# Shaping a nanobody against a toxin-antitoxin repressor

The target was a cytotoxic translational repressor from a Verrucomicrobiota toxin-antitoxin system, possibly a single domain of it. The binding site lay along a helical stretch and neighboring loops, and the binder was a 120-residue nanobody.

Target sequence: MFQLTFSDQSMKALNGLDQLDQLAMMDAFAHLTAESLKNLDGSRLGTVSQKGQRMYRLRAKDYRIYFEVTGSILFARYILAPHSLKDFLVRSHLPLNEDFLEEEEPSFWNYLESLRKE

Starting nanobody: QVQLQESGGGLVQAGGSLRLSCAASGRIDDSFSLAWFRQTPGKEREFVAAIVWLSGTTLYADSVKGRLTISRGNAKNTVSLQMNVLKPDDTAVYYCAAIRFTDTGYDEYWGQGTQVTVSS

Co-folded model of the target and the binder:
Amino acid sequence: MFQLTFSDQSMKALNGLDQLDQLAMMDAFAHLTAESLKNLDGSRLGTVSQKGQRMYRLRAKDYRIYFEVTGSILFARYILAPHSLKDFLVRSHLPLNEDFLEEEEPSFWNYLESLRKE
Amino acid sequence: QVQLQESGGGLVQAGGSLRLSCAASGRIDDSFSLAWFRQTPGKEREFVAAIVWLSGTTLYADSVKGRLTISRGNAKNTVSLQMNVLKPDDTAVYYCAAIRFTDTGYDEYWGQGTQVTVSS
Repeated sequence: MFQLTFSDQSMKALNGLDQLDQLAMMDAFAHLTAESLKNLDGSRLGTVSQKGQRMYRLRAKDYRIYFEVTGSILFARYILAPHSLKDFLVRSHLPLNEDFLEEEEPSFWNYLESLRKE
Repeated sequence: QVQLQESGGGLVQAGGSLRLSCAASGRIDDSFSLAWFRQTPGKEREFVAAIVWLSGTTLYADSVKGRLTISRGNAKNTVSLQMNVLKPDDTAVYYCAAIRFTDTGYDEYWGQGTQVTVSS
């Protein structure tokens, strides 16, 4: 069982959701195991990386959570709303299939970093 | 396929306490979260508290933090809501819900509700 922690951005995003969506997030994290992280469920779990930095991506309902794991601690660095991901892809002229983001995409990594201001 | 039965409601004076219980039966497992909602006449159903069954993680509405506590009950497949320092505006029908999130949405099952009335 992982211990869940949040960045300023992810805490603010979480607190801005209605309670059912908050519950969905917590349910999704509760179902993560060390085995699921090792075997990566391609439909729900993926990764993003940039210059040797790497985060996991978890799908929870329409949301995406980007997080890091250190030992038994899960650190949710970013929470991305569904319309925000679609808007980024359209504005950046990228494919709407987010799976390609598992390869290095500097514009997406920069976009995630920009969420810290929100 | 999932049945929920609330109990423990009643009449209590302001400042008092009540303990609500919800027993779940049928095909319930660790994939469900259990929650309490409440509703006053003429208003929409309001979230009160939830517990993720698998992890024990809890979530509370701001209006009830510090006064209400959701926990697993002593009996199998039960959840409790301990209600302390009750106020007249806590008067409502309290509903137990079982919620399972899916890839496309969620399944939800509701109890019949139990009346809580807080007199001044």

The target's helical stretch ran from Gln19 to His31, with Met1, Lys61 and Asp62 in the loops. Residues are numbered sequentially along each chain, not by an antibody scheme, and substitutions always refer to the nanobody.

Nothing here was made or tested: all structures and outcomes were computed.

## Candidate 1: I51V

Under I51V, predicted binding was essentially unaffected, and the starting design stayed. Neither isoleucine nor the smaller valine at this CDR2 position made steady contact with the target.

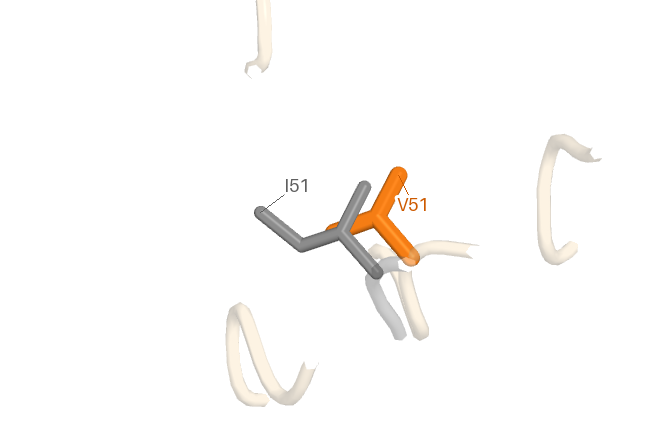
I51V, with no target residue near enough to draw; close-ups show old side chains in gray, new ones in orange and target residues in blue. In every panel, a dashed line is a polar contact in that particular model; only those that persist from model to model count as bonds in the text.

## Candidate 2: L54G and Y106P

Versus the starting design, L54G with Y106P was predicted to bind far worse. Leu54 in CDR2 had rested against the target's Ala30 and His31, and Tyr106 in CDR3 against its Leu20. With both large side chains gone, no reliable pose emerged, though the blame could not be divided.

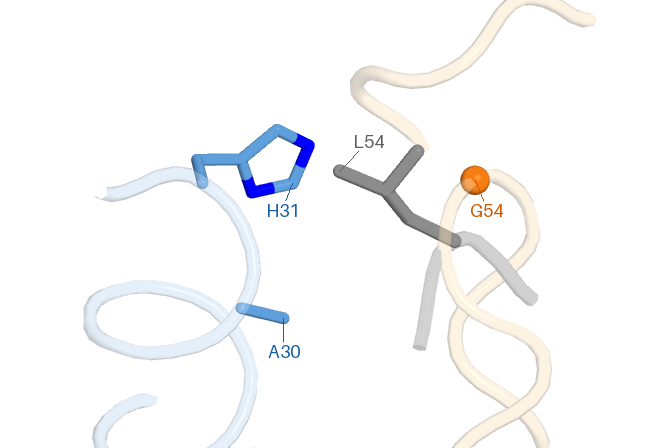
L54G beside the target's Ala30 and His31.

## Candidate 3: S55A

The predicted affinity of S55A came out behind the starting design's. Ser55 in CDR2 had touched the target's Met1, and the alanine variant could not be placed with confidence. The hydroxyl may have supported the loop, but that contact alone did not explain the loss.

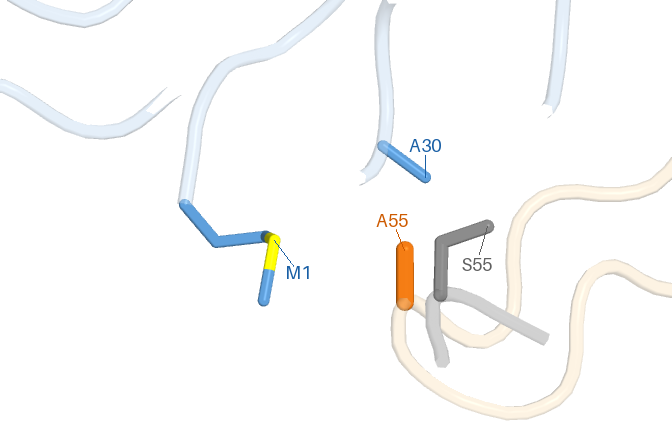
S55A with the target's Met1 and Ala30.

## Candidate 4: S33N and I51V

With S33N and I51V, the nanobody was predicted to bind more readily, and this became the best design so far. In CDR1, Asn33 kept serine's contact with the target's Leu23 and added a hydrogen bond to its Asp27. Val51 still made no steady contact and had been neutral alone, so the longer reach of the asparagine amide was the likelier cause.

Elsewhere, the binder's Asp103 gained a salt bridge to the target's Arg44, while the binder's Val52 lost touch with Asp27.

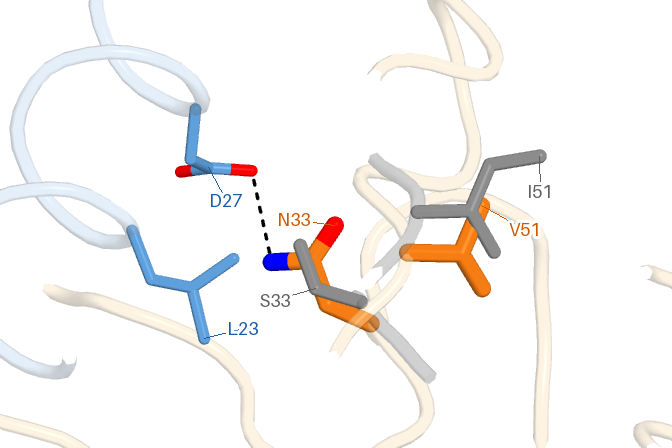
S33N and I51V, with the target's Leu23 and Asp27.

## Candidate 5: D30E and F101A

The D30E and F101A variant behaved as an improved binder in the model, and both substitutions were carried forward. Phe101 in CDR3 had covered the target's Leu20, Leu23, Ala24 and Asp27, whereas alanine only grazed its Ala24, Arg44 and Lys61. In CDR1, Glu30 brushed the target's His31, where aspartate had made no steady contact.

The binder's Asn33 and Val52 now pressed against Asp27, and its framework Phe37 met Leu20, although Asp103 no longer lay against Arg44. Removing the ring may have let the helix settle closer, but neither substitution was tried alone.

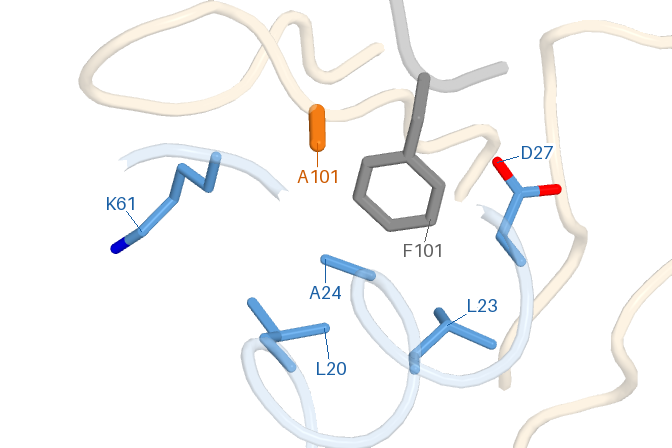
F101A amid the target's Leu20, Leu23, Ala24, Asp27 and Lys61.

## Candidate 6: Y106F

The predicted effect of Y106F on binding was strongly unfavorable. In the best design so far, Tyr106 lay against the target's Leu20 and Lys61, hydrogen-bonding to the backbone of Leu20 and Asp21 and to the Asp21 side chain. Phenylalanine kept the ring but gave no trustworthy pose, suggesting that the missing hydroxyl had anchored the interface.

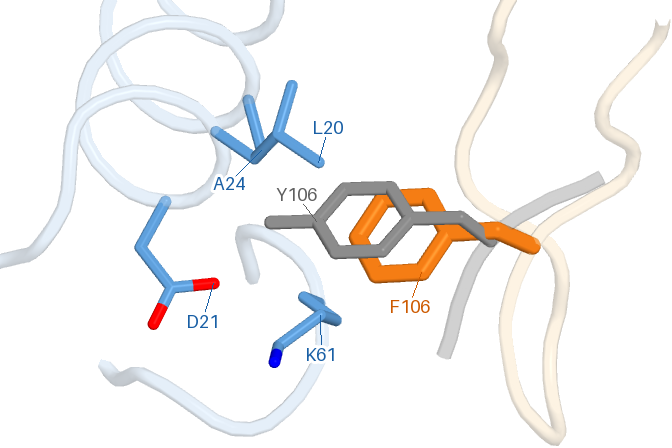
Y106F overlaid on the earlier pose, with the target's Leu20, Asp21, Ala24 and Lys61.

## Candidate 7: E30D and Y106R

Under E30D and Y106R, modelled binding was far worse, with no dependable pose. Reverting Glu30 risked only a faint touch on the target's His31, making Tyr106 the likelier loss. Arginine can donate hydrogen bonds, but its flexible, charged chain probably suited the space beside the target's Lys61 poorly.

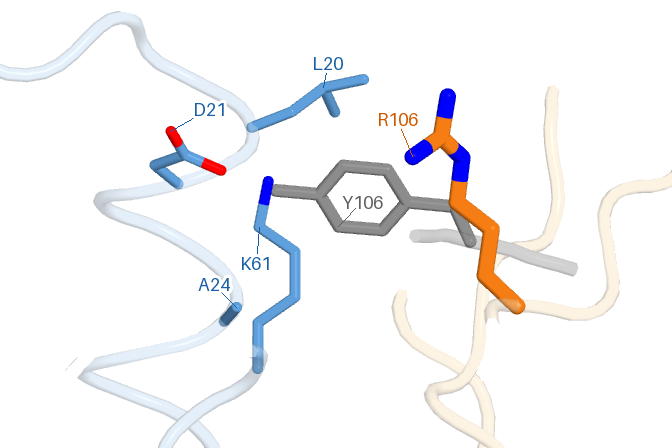
Y106R overlaid on the earlier pose, near the target's Leu20, Asp21, Ala24 and Lys61.

## Candidate 8: D103G and Y106R

Versus the best design so far, D103G with Y106R was expected to bind far worse, and its placement was uncertain. Asp103 in CDR3 had formed a backbone-to-backbone hydrogen bond with the target's Asp62. Glycine could keep that bond in principle but might loosen the loop; the loss of Tyr106 obscured any such effect.

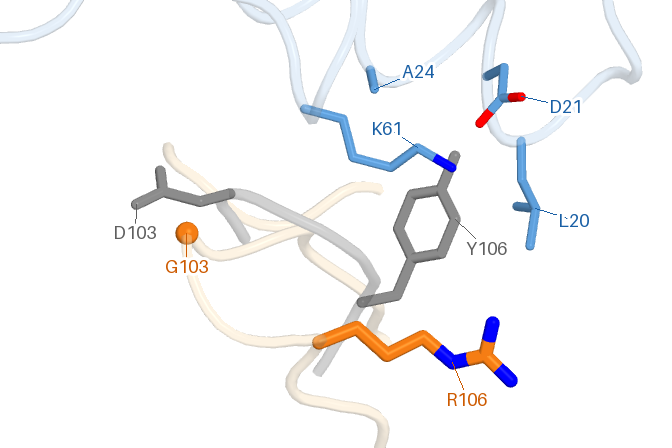
Y106R and D103G overlaid on the earlier pose, with the target's Leu20, Asp21, Ala24 and Lys61.

## Candidate 9: T57Y

The computed affinity of T57Y came out ahead, making it the best design so far. Thr57 in CDR2 had touched the target's Met26 at the start but no longer held a steady contact. Tyrosine reached that methionine, and aromatic rings pair well with its sulfur-bearing side chain, which plausibly explained the gain.

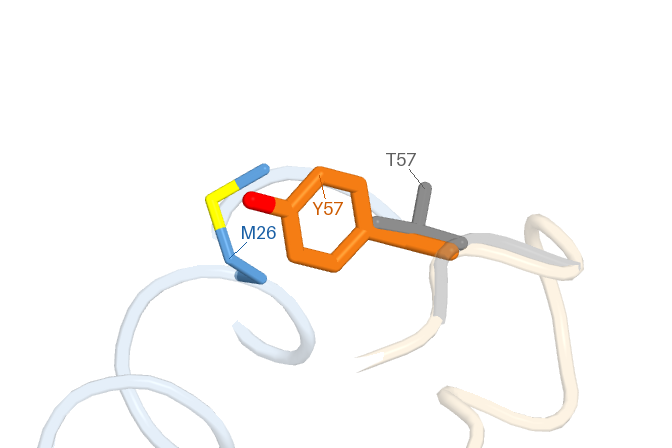
T57Y beside the target's Met26.

## Candidate 10: T104K

With T104K, the nanobody was predicted to bind about as before, and the substitution was not kept. Threonine and lysine at this CDR3 position both only skimmed the target's Lys61 and Asp62, and the added charge found no salt bridge.

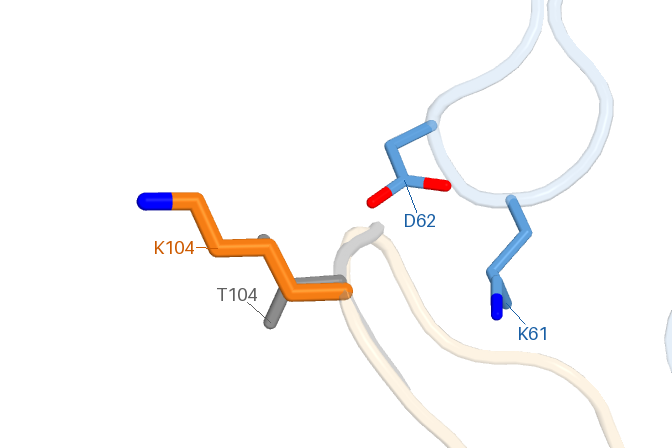
T104K near the target's Lys61 and Asp62.

## Candidate 11: W53M and I99V

The W53M and I99V variant behaved in the model as roughly equivalent to the best design so far, which stayed. Position 53 in CDR2 had no steady target contact with either residue. In CDR3, shortening Ile99 to valine thinned its contact with the target's Leu20 at no evident cost.

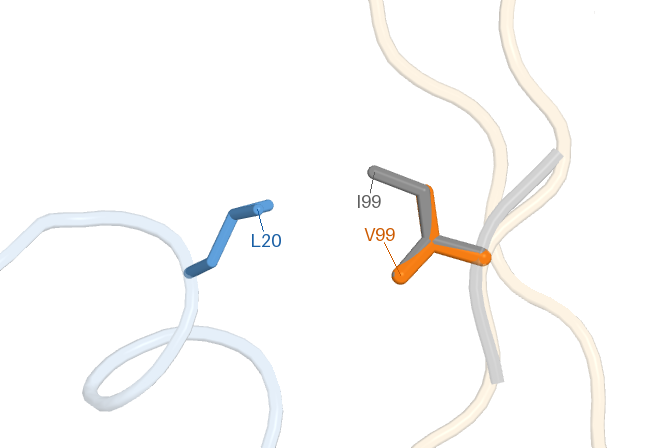
I99V next to the target's Leu20.

## Candidate 12: L54W and Y106L

The computed effect of L54W with Y106L was heavily unfavorable, leaving no credible pose. Tryptophan may have crowded the target's Ala30 and His31, where Leu54 had sat. However, leucine at 106 could not make tyrosine's side-chain hydrogen bonds, which might alone have accounted for the result.

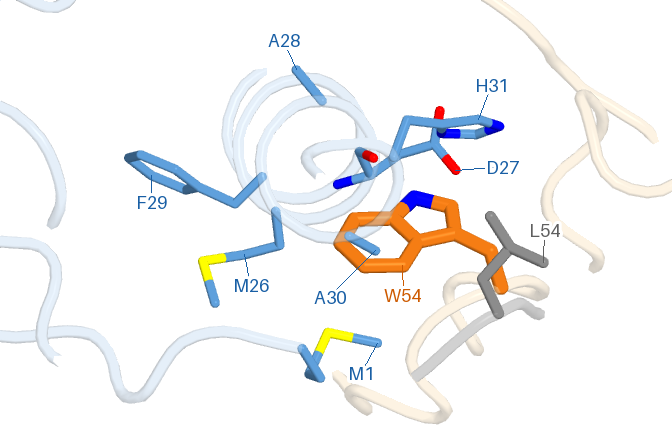
L54W overlaid on the earlier pose, with the target's Met1 and Met26 through His31.

## Candidate 13: S31H

Under S31H, predicted binding was about the same, so serine stayed. The binder's Ser31 in CDR1 had only brushed the target's Asp27; histidine hydrogen-bonded to it and leaned on the target's His31. The extra contacts brought no clear benefit, perhaps because removing water from polar groups offset them.

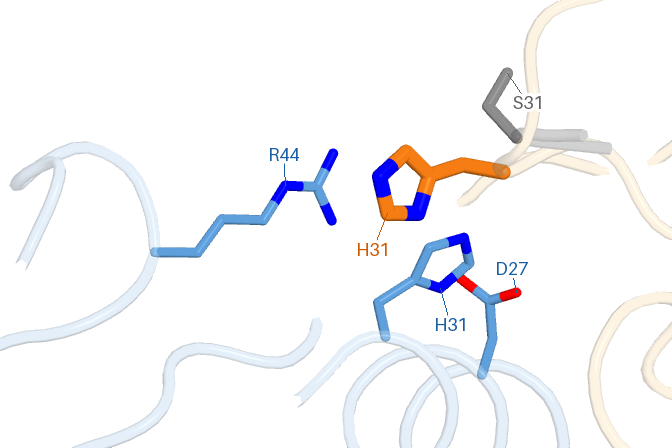
S31H with the target's Asp27, His31 and Arg44.

## Candidate 14: L54A and Y106I

Versus the best design so far, L54A with Y106I was predicted to bind far worse, and no pose was convincing. Alanine offered less surface to the target's Ala30 and His31, while isoleucine had no hydroxyl for its Leu20 and Asp21. Again, the change at 106 masked the role of Leu54.

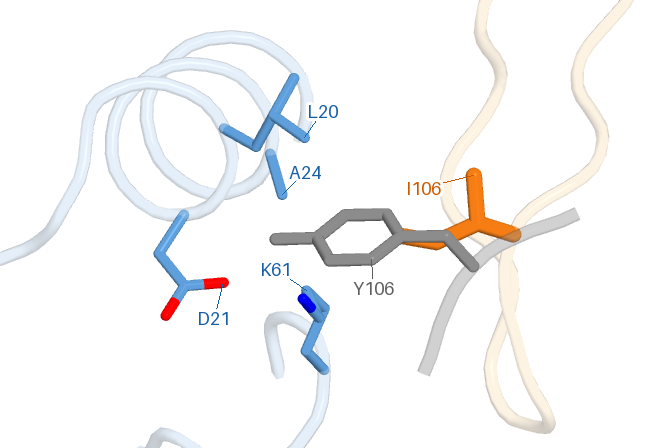
Y106I with the target's Leu20, Asp21, Ala24 and Lys61.

## Candidate 15: Y57F and L59Q

The modelled affinity of the Y57F and L59Q variant came out behind. Phe57 retained the contact with the target's Met26. In CDR2, Leu59 had lain against the target's Gln22 and Leu23; glutamine kept Gln22 and hydrogen-bonded to it, but let go of Leu23.

The binder's Asn33 also lost Leu23, though its Val52 picked that residue up and its Ser55 reached Met1. Poorer hydrophobic cover of Leu23 was a plausible cause, but the substitutions were not separated.

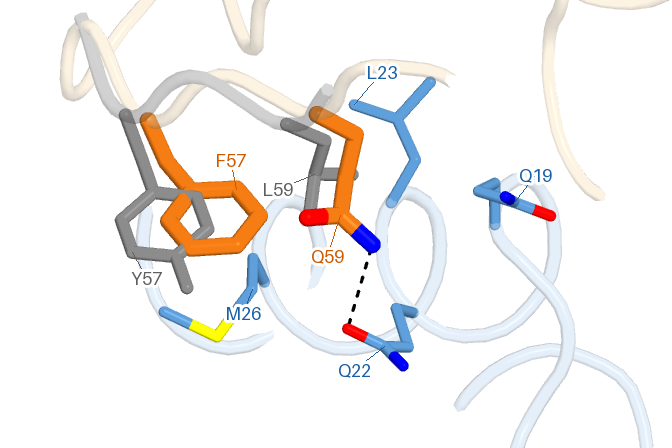
L59Q and Y57F with the target's Gln19, Gln22, Leu23 and Met26.

## Candidate 16: I99V

With I99V alone, the nanobody was expected to bind much as before, and isoleucine was retained. Valine still sat against the target's Leu20, suggesting that either branched hydrophobic side chain could serve.

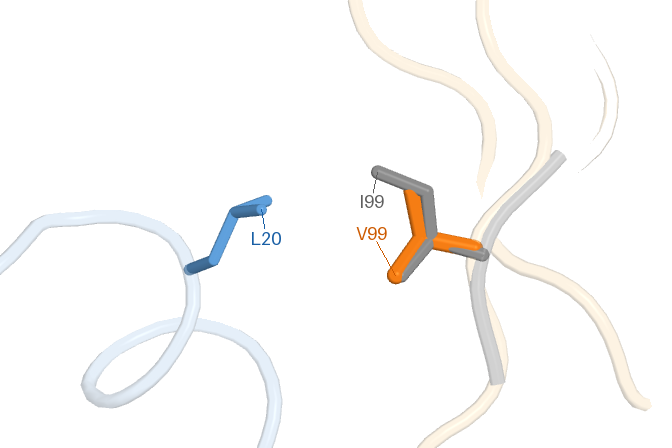
I99V against the target's Leu20.

## Candidate 17: N33M and L59Q

The N33M and L59Q variant behaved as a severely compromised binder in the model, with no reliable placement. Methionine could not replace Asn33's hydrogen bond to the target's Asp27, and glutamine removed a hydrophobic partner of its Leu23. The drop exceeded that of the other L59Q variant, hinting that Asn33 mattered.

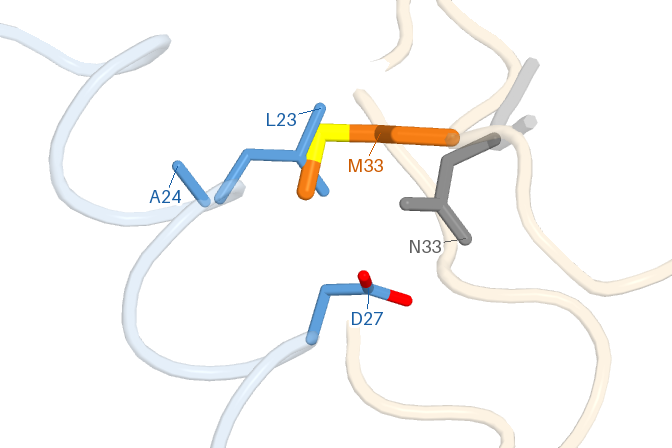
N33M overlaid on the earlier pose, with the target's Leu23, Ala24 and Asp27.

## What this target wants

Candidate 9 was the best overall, carrying D30E, S33N, I51V, T57Y and F101A. It was predicted to bind far better than the start, with a confidently modelled interface.

Final nanobody: QVQLQESGGGLVQAGGSLRLSCAASGRIDESFNLAWFRQTPGKEREFVAAVVWLSGYTLYADSVKGRLTISRGNAKNTVSLQMNVLKPDDTAVYYCAAIRATDTGYDEYWGQGTQVTVSS

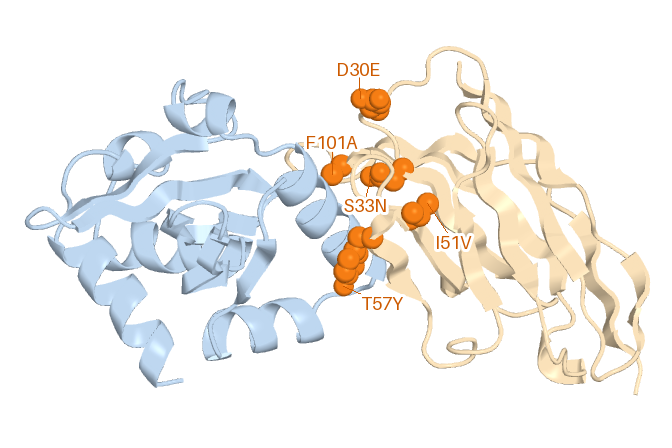
The final complex, with the target pale blue, the binder pale orange and side chains that differ from the start as orange spheres.

The predictions favored hydrophobic cover along the target's helix. The binder's Phe37 and Ile99 met Leu20, Phe47 met Gln19, Ala50 and Leu59 met Leu23, Val52 and Tyr57 met Met26, and Leu54 met Ala30 and His31.

They also favored a few well-placed hydrogen bonds: the binder's Tyr106 to the target's Leu20 and Asp21, Asn33 to Asp27, and the Asp103 backbone to Asp62. A small residue at binder position 101 appeared suitable, though it arrived together with Glu30. The changes tried at 31, 51, 53, 99 and 104 made little difference.

Above all, the predictions argued against replacing Tyr106, even with phenylalanine. They also disfavored alanine at 55 in the starting design and, less certainly, glutamine at 59 and methionine at 33.